# Interface Mutations in a Nanobody Against an ArsR Family Regulator

The target was a bacterial transcriptional regulator of the ArsR family, or possibly one domain of it.

Target sequence: MSKEEKIMTLHPQGKAGVNILKRRYDFIKDFFLKIVQEHGTITFEKLGDMAVDQLTESFDGKVLWYIVTVKLDLEVRGIIERIPKTSPHQLRMKN

The site lay mainly on helices, where a hydrophobic patch was bordered by charged side chains. The binder was a 112-residue nanobody, numbered here sequentially rather than by an antibody convention.

Starting design: EVQLVESGGGLVQAGGSLRLSCVASGITRGLVLAAWYRQPPGNERDWVATIEDDDTDYADSVKGRFTVSRDNAKNTLYLQMNSLEPEDTATYYCWDLRRDIWGQGTLVTVSS

Structure prediction before any mutation:
């Protein structure tokens, strides 16, 4: 296949997401969920730091941008949730 | 506590220029991944520009007219707006994507 499959991500409040390569989405999603599950609760900033530290050499895209993009998507899909009115805000798996 | 404050908005004639500032407080390493959005009166908030490190990206409607930049030593994000048109009238917001926080906005009004 000369073109890679893409996925349209979801954005909160029904706004348009972004159309990204599915292999990049899946890679970031798998990393994201592994970290959240391992920690139970983690701040979004710390998760971003871990992603930069662990993925910058192996991921063929801008790590932080994809982490943000996938985080928004996972929240809209009901896979993760943020703890409201916290700074720095915290994330956990949605049961 | 992290806060973002936008400034520099105001009334300007079509064809004019403005420079918006977004000052972040309560952070120690600057605005690594940040964006400008705008909300025209009675409309939804629309993406304007994003900056990550030295890489910038712009909405088609502002390419060539707007420039995003930042000064990490001052924890400040800038939006230079040139060749302003009445359609650029909006409240402009900065967004720290890294921390998922927004500023309160600064109003830009472009008169014809």
């Amino acid at each position: 296949m000369s073109k890679e499959e893409k996925i349209m991500t979801l954005h909160p409040q029904g706004k348009a997401g972004v159309n990204i390569l599915k292999r990049r989405y899946d890679f970031i999603k798998d990393f994201f969920l592994k970290i959240v599950q391992e920690h139970g609760t983690i701040t979004f900033e710390k998760l971003g730091d871990m992603a930069v530290d662990q993925l910058t050499e192996s991921f063929d895209g801008k790590v932080l941008w994809y982490i943000v993009t996938v985080k928004l998507d996972l929240e809209v899909r009901g896979i993760i949730e943020r703890i409201p009115k916290t700074s720095p805000h915290q994330l956990r798996m949605k049961n | 506590e992290v806060q973002l404050v936008e400034s520099g908005g105001g009334l300007v004639q079509a064809g004019g220029s403005l420079r918006l500032s977004c000052v972040a407080s309560g952070i120690t390493r600057g605005l690594v991944l940040a964006a400008w959005y705008r909300q025209p009166p009675g409309n939804e908030r629309d993406w304007v520009a994003t900056i990550e490190d030295d890489d910038t990206d712009y909405a088609d409607s502002v390419k060539g007219r707007f420039t995003v930049s930042r000064d990490n030593a001052k924890n400040t994000l800038y939006l230079q707006m040139n060749s302003l048109e009445p359609e650029d009238t909006a409240t402009y917001y900065c967004w720290d994507l890294r921390r998922d926080i927004w500023g309160q906005g600064t109003l830009v009004t472009v008169s014809s």

At the outset, binder Leu33 in CDR1 rested against target Leu64 and Val68, and binder Leu97 in CDR3 also met Val68. Around this patch, salt bridges joined binder Arg29 and Arg98 to target Asp49, binder Arg99 to target Glu45, binder Asp55 to target Lys62, and binder Asp100 to target Lys71.

All structures and binding effects were computed, not measured.

## 1. L33I + R98L

Placed in the starting design, L33I + R98L shifted predicted binding unfavorably. Binder Arg98 had bridged to target Asp49, hydrogen-bonded to the Glu45 backbone and leaned on Leu64. Leucine could supply neither polar interaction, while isoleucine moved the branch point of binder residue 33 beside the hydrophobic patch. The mutant could not be placed reliably on the target, so either change may have been responsible.

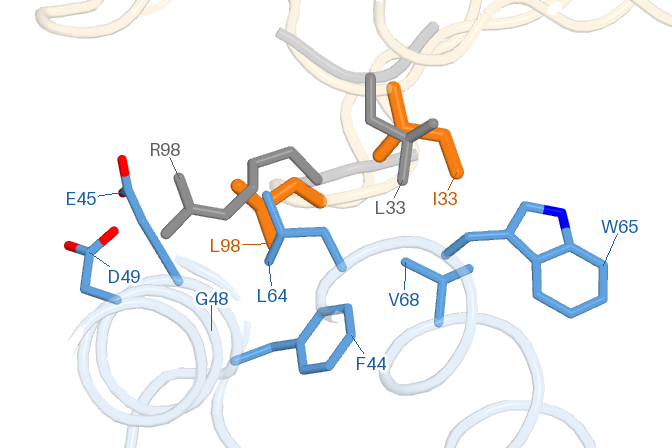
R98L and L33I near target Glu45, Asp49, Leu64 and Val68, with old side chains in gray, new ones in orange and target residues in blue. Here and below, any dashes link polar atoms that lie close in one sampled model; a bond that most other predictions lack is treated as absent in the text.

## 2. R29L + L97V

Compared with the starting design, R29L + L97V produced looser predicted binding. Leucine removed the charge with which binder Arg29 had engaged target Asp49, and valine shortened the side chain facing target Val68. No dependable model of the complex emerged, but the missing salt bridge was a plausible cost.

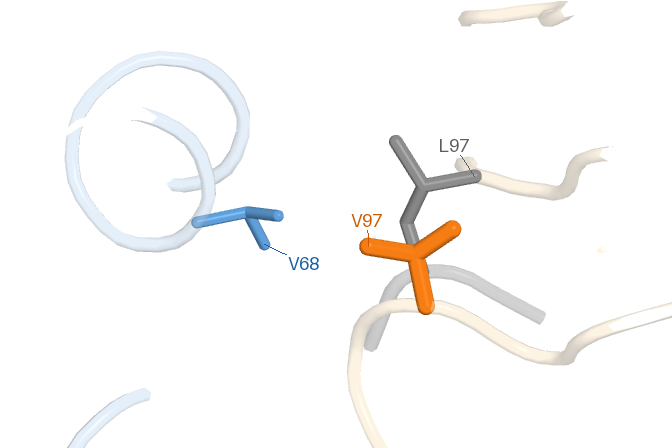
L97V beside target Val68.

## 3. L97A + D100V

The predicted outcome for L97A + D100V was about even with the starting design, which was kept. Binder Ala97 only grazed target Phe44 and Val68. Binder Val100 gave up the salt bridge to target Lys71, but escaped the like charge of Glu75 and lay against Phe44 and His89. Binder Arg29 and Val32 also settled against target Asp49 and Leu64, respectively. The gains and losses may have cancelled.

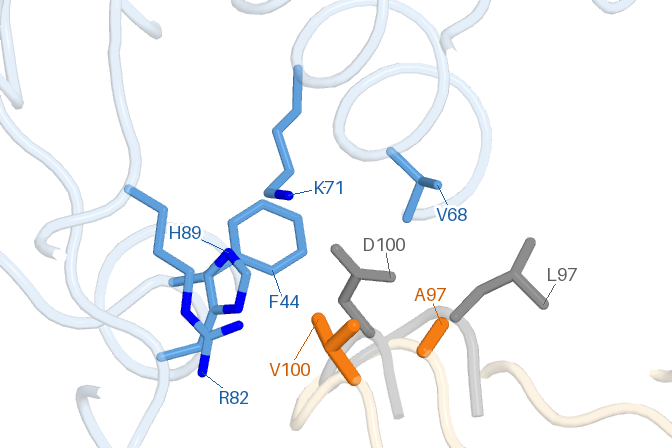
D100V and L97A among target Phe44, Val68, Lys71 and His89.

## 4. R29K + D55L + R99T

The net result of R29K + D55L + R99T was poorer predicted binding. Lysine preserved the positive charge facing target Asp49, but neutral residues at binder positions 55 and 99 could not sustain salt bridges to target Lys62 and Glu45. Losing attraction on both sides of the patch may have hurt, although the new arrangement was uncertain.

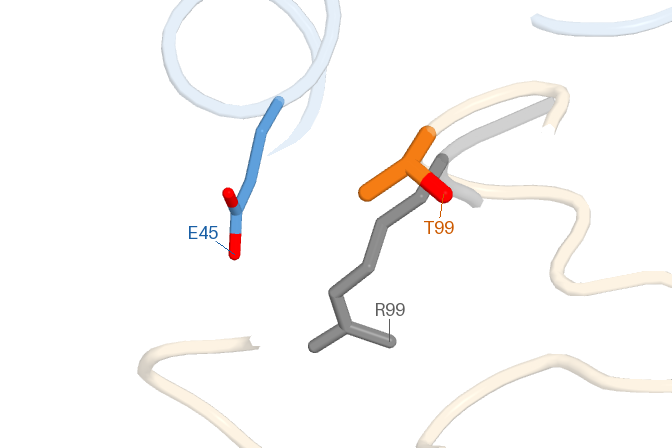
R99T beside target Glu45.

## 5. E52Y + R99T

The E52Y + R99T form was predicted to grip the target less tightly than the starting design. Tyrosine put a bulky ring where binder Glu52 had touched target Lys62, and threonine lacked the reach and charge that binder Arg99 had offered target Glu45. Without a trustworthy structure, the effects could not be separated.

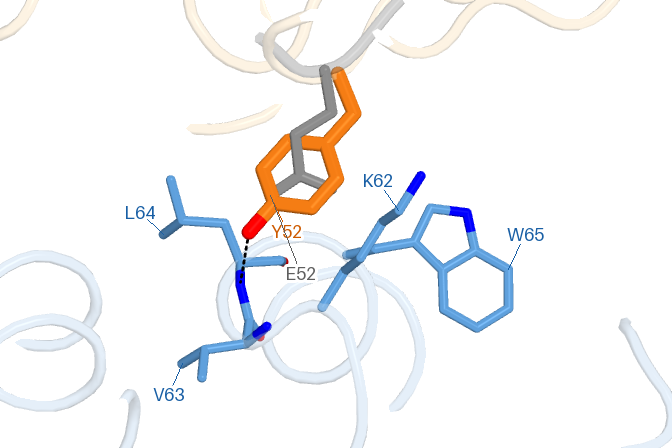
E52Y near target Lys62, Leu64 and Trp65.

## 6. D55E + L97A + R98G

Predicted affinity after D55E + L97A + R98G stood below that of the starting design. Glutamate kept an acid available for target Lys62, and alanine offered less surface to target Val68. Glycine removed the entire side chain that had engaged target Asp49 and Leu64, and may also have loosened CDR3. The resulting contacts remained undefined.

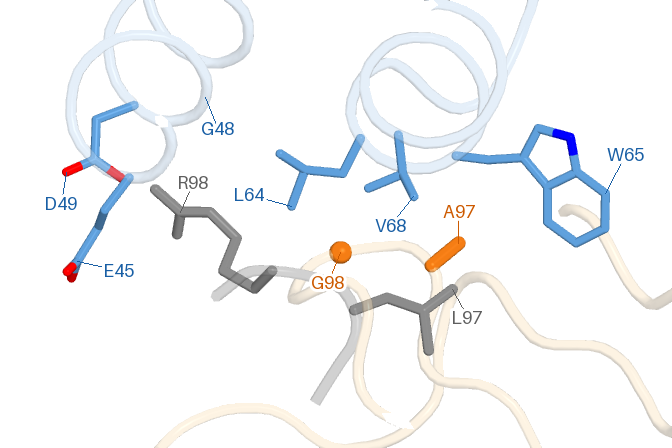
R98G and L97A near target Glu45, Asp49, Leu64 and Val68.

## 7. L33N + R98E + R99G

Introduced into the starting design, L33N + R98E + R99G caused a large unfavorable shift in predicted binding. Asparagine brought a polar amide to the position facing target Leu64 and Val68. CDR3 also lost the arginines paired with target Asp49 and Glu45, and acquired an acid. No binding mode was convincing, but charge repulsion and poorer hydrophobic contact could together explain the size of the loss.

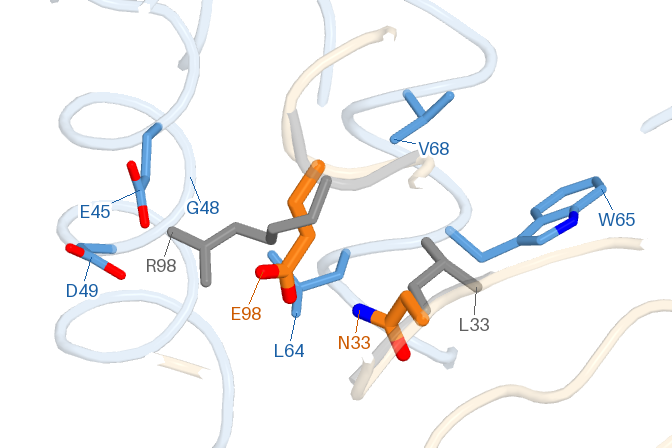
R98E and L33N, overlaid on the earlier design's pose, near target Glu45, Asp49, Leu64 and Val68.

## 8. E52Q + D55W

Relative to the starting design, E52Q + D55W produced looser computed binding. Binder Glu52 and Asp55 in CDR2 had both contacted target Lys62, the latter through a salt bridge. Neutralizing both probably reduced attraction to that lysine, though the prediction did not establish where the large tryptophan lay.

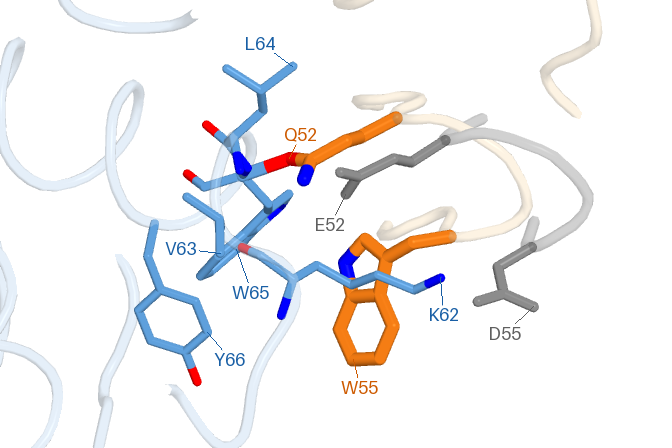
E52Q and D55W near target Lys62, Trp65 and Tyr66.

## 9. L33V + R98G

The predicted outcome for L33V + R98G, with the starting design as the reference, was a loss. Valine had less reach toward target Leu64 and Val68, and glycine could not bridge to target Asp49. The geometry was unresolved, but the repeated losses suggested a role for binder Arg98, even though it was never mutated alone.

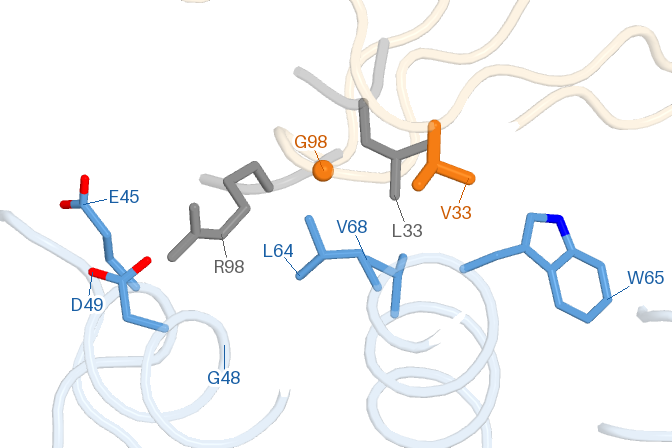
R98G and L33V near target Asp49, Leu64 and Val68.

## 10. L33V + E52W

On balance, L33V + E52W gave poorer predicted binding. The binder's side chain shrank beside target Leu64 and Val68 and grew considerably beside target Lys62. All the salt-bridging residues were retained, so shape was a possible cause, although no firm model showed it.

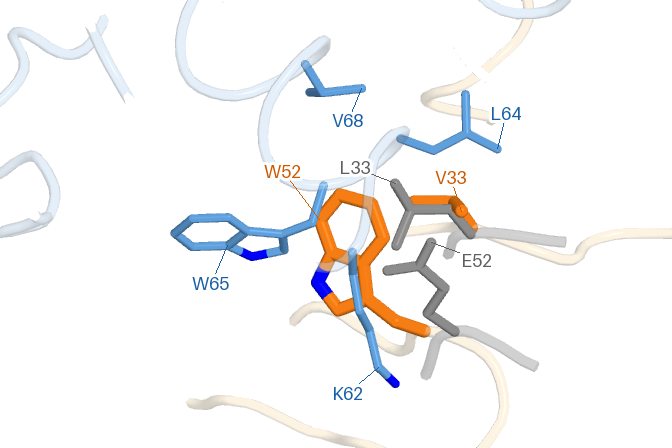
E52W and L33V near target Lys62, Leu64, Trp65 and Val68.

## 11. V32L + D100V

The V32L + D100V form was expected to hold the target less tightly than the starting design. Binder Val32 had only brushed target Leu64, while binder Asp100 had paired with target Lys71. The new contacts were uncertain. Since D100V had been tolerated alongside L97A, either the larger residue 32 fitted poorly or the alanine had offset a cost of D100V.

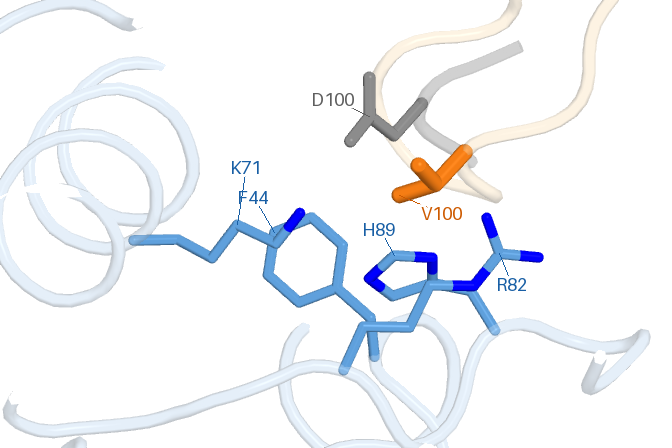
D100V among target Phe44, Lys71, Arg82 and His89.

## 12. R98K + D100H

Computed affinity after R98K + D100H stood far below that of the starting design. Lysine kept the charge of binder Arg98 but lacked its flat guanidinium group, which can donate hydrogen bonds in several directions. Histidine removed the acid paired with target Lys71. No reliable complex was obtained, but conserving the charge at position 98 was evidently not enough in this combination.

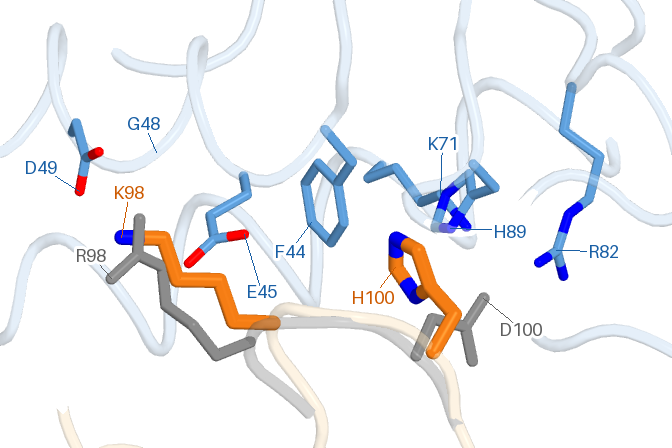
D100H and R98K, overlaid on the earlier design's pose, near target Glu45, Asp49, Lys71 and Arg82.

## 13. L97F + R99P

Placed in the starting design, L97F + R99P moved predicted binding in the unfavorable direction. Phenylalanine may have crowded target Val68. Proline removed the charge that had attracted target Glu45, and its ring would have restricted the CDR3 backbone. Both explanations were tentative because the mutant's placement was unclear.

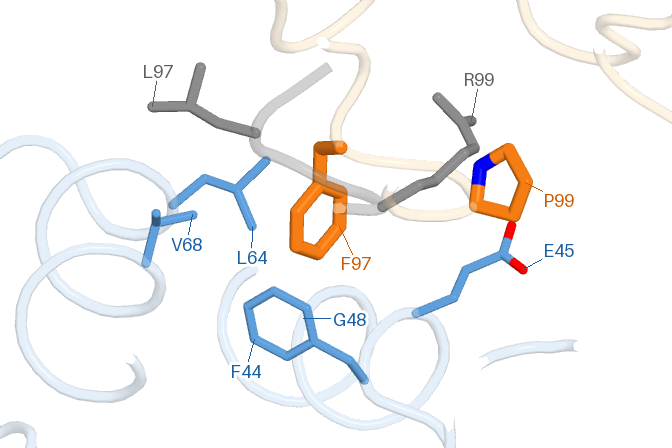
L97F and R99P near target Phe44, Glu45 and Val68.

## 14. E52D + D55E

Compared with the starting design, E52D + D55E produced roughly equivalent predicted binding and was not carried forward. Binder Glu55 maintained the salt bridge to target Lys62, and binder Asp52 now formed one as well. Another acid sharing the same lysine apparently added little, perhaps because charged groups must shed water to pair.

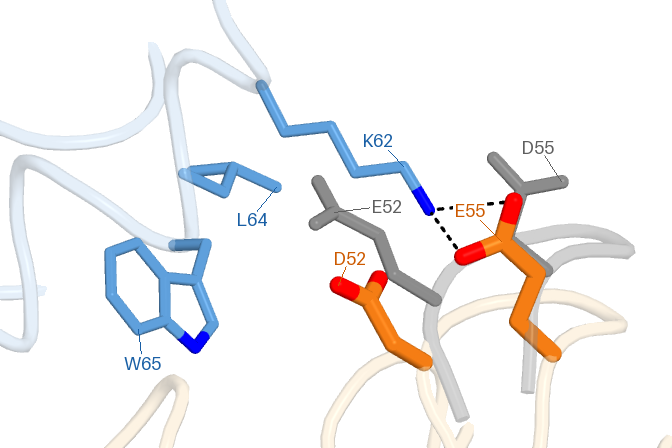
E52D and D55E near target Lys62, Leu64 and Trp65.

## 15. L33F + W95R + D100E

For L33F + W95R + D100E, the predicted outcome against the starting design was a loss. Arginine introduced a charge where binder Trp95 had lightly touched the nonpolar target Leu72. Glutamate lengthened the acid near target Lys71 and Glu75, and phenylalanine enlarged the residue over the hydrophobic patch. With no well-defined complex, the loss could not be assigned to any one mutation.

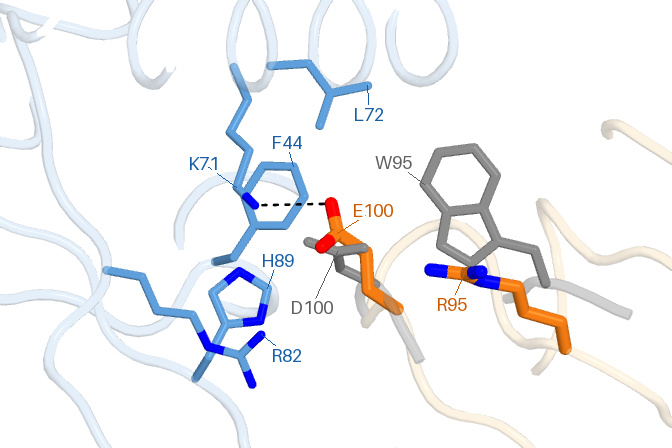
D100E and W95R near target Lys71, Leu72 and Arg82.

## 16. L33I + E52G

The overall effect of L33I + E52G was poorer modelled binding. Isoleucine branches nearer the backbone than leucine and may have fitted target Leu64 and Val68 less well. Glycine left no side chain to meet target Lys62. The structure was too uncertain to distinguish these possibilities.

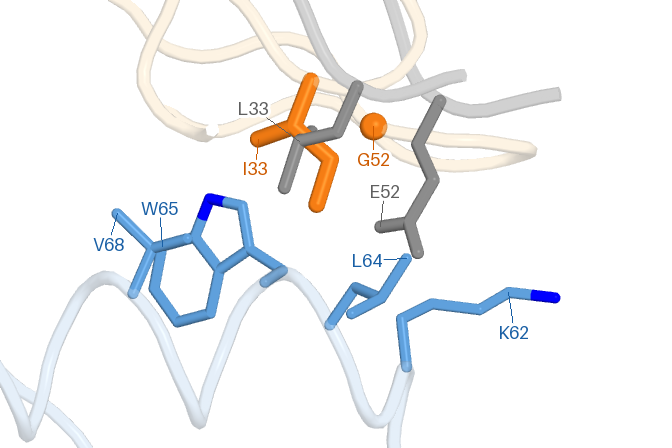
L33I and E52G near target Lys62, Leu64 and Val68.

## 17. R29K + L97A

The R29K + L97A form was predicted to grip the target far more tightly than the starting design, and it became the best design so far. Binder Lys29 retained the salt bridge to target Asp49. Binder Ala97 still contacted target Val68, and binder Trp95 now lay against that valine too.

Trimming residue 97 may have let the tryptophan approach the patch. However, each mutation had appeared earlier in mutants that brought no gain, all of which had removed salt-bridging residues. The benefit may therefore have required the pair, an intact charged border, or both.

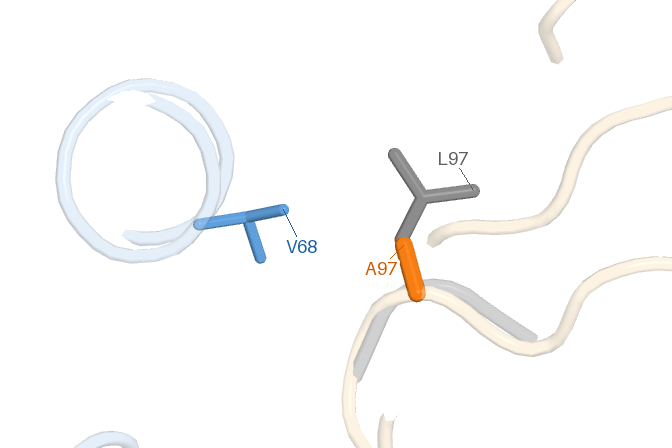
L97A beside target Val68.

## 18. L33F + E52L

Predicted affinity after L33F + E52L stood above that of the best design so far, and both mutations were kept. Binder Phe33 covered target Leu64, Trp65 and Val68, as leucine had in mutant 17, but with a broader side chain. Binder Leu52 retained the contact with target Lys62 and added Leu64 and Trp65.

Fuller burial of the hydrophobic patch was the likely benefit, though neither mutation was tested alone. L33F had also been part of mutant 15, showing that a loss for a combination need not rule out each member.

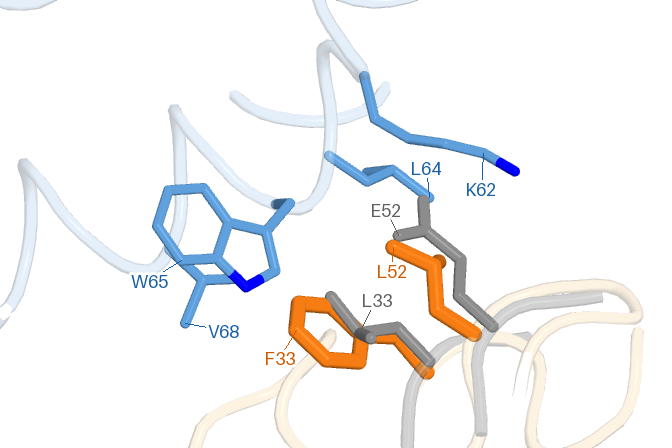
L33F and E52L near target Lys62, Leu64, Trp65 and Val68.

## 19. A34V + D54R + R99H

Added to the best design so far, A34V + D54R + R99H shifted predicted binding favorably and was retained. Binder His99 stayed against target Glu45, exchanged the salt bridge for a hydrogen bond, and gained a backbone hydrogen bond with target His89. Binder Val34 and Arg54, like their predecessors, made no persistent contact with the target.

Meanwhile, binder Glu44 lost a salt bridge to target Lys15, and binder Arg98 lost its hydrogen bond to the target Glu45 backbone. The histidine may have helped, but these mixed changes did not fully explain the gain.

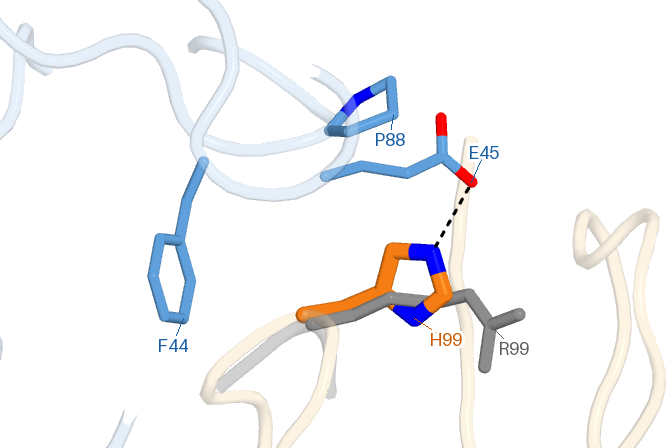
R99H near target Phe44, Glu45 and Pro88.

## The final design

Mutant 19 was the best overall, carrying R29K + L33F + A34V + E52L + D54R + L97A + R99H. Its predicted binding was far better than that of the starting design.

Final sequence: EVQLVESGGGLVQAGGSLRLSCVASGITKGLVFVAWYRQPPGNERDWVATILDRDTDYADSVKGRFTVSRDNAKNTLYLQMNSLEPEDTATYYCWDARHDIWGQGTLVTVSS

Its interface was modelled with confidence and extended into the framework. Binder Glu1 and Val2 met the target loop at Ser87 and Pro88, and binder Arg45 made a backbone hydrogen bond with target Lys15.

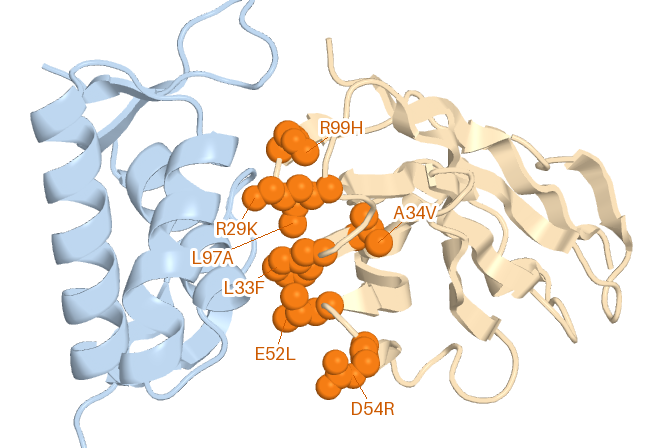
The final complex, with the target in pale blue, the binder in pale orange and side chains that differ from the start as orange spheres.

## What the target wants from a binder

The predictions favored close nonpolar cover over target Leu64, Trp65, Val68 and Leu72. The binder supplied it with aromatic residues at positions 33 and 95, leucine at 52 and a small alanine at 97.

Around that center, they favored complementary polar groups: binder Lys29 and Arg98 for target Asp49, an acid at binder position 55 for target Lys62, and a hydrogen-bonding histidine at binder position 99 for target Glu45. Binder Asp100 ultimately paired with target Lys71 and Arg82, despite the nearby Glu75.

The predictions disfavored every combination that replaced binder Arg98, put a β-branched or polar residue at 33, removed the acid at 55, placed a large aromatic at 52 or 97, or put threonine, glycine or proline at 99. Because the mutations always came in groups, these preferences were inferred from combinations and may depend on their context.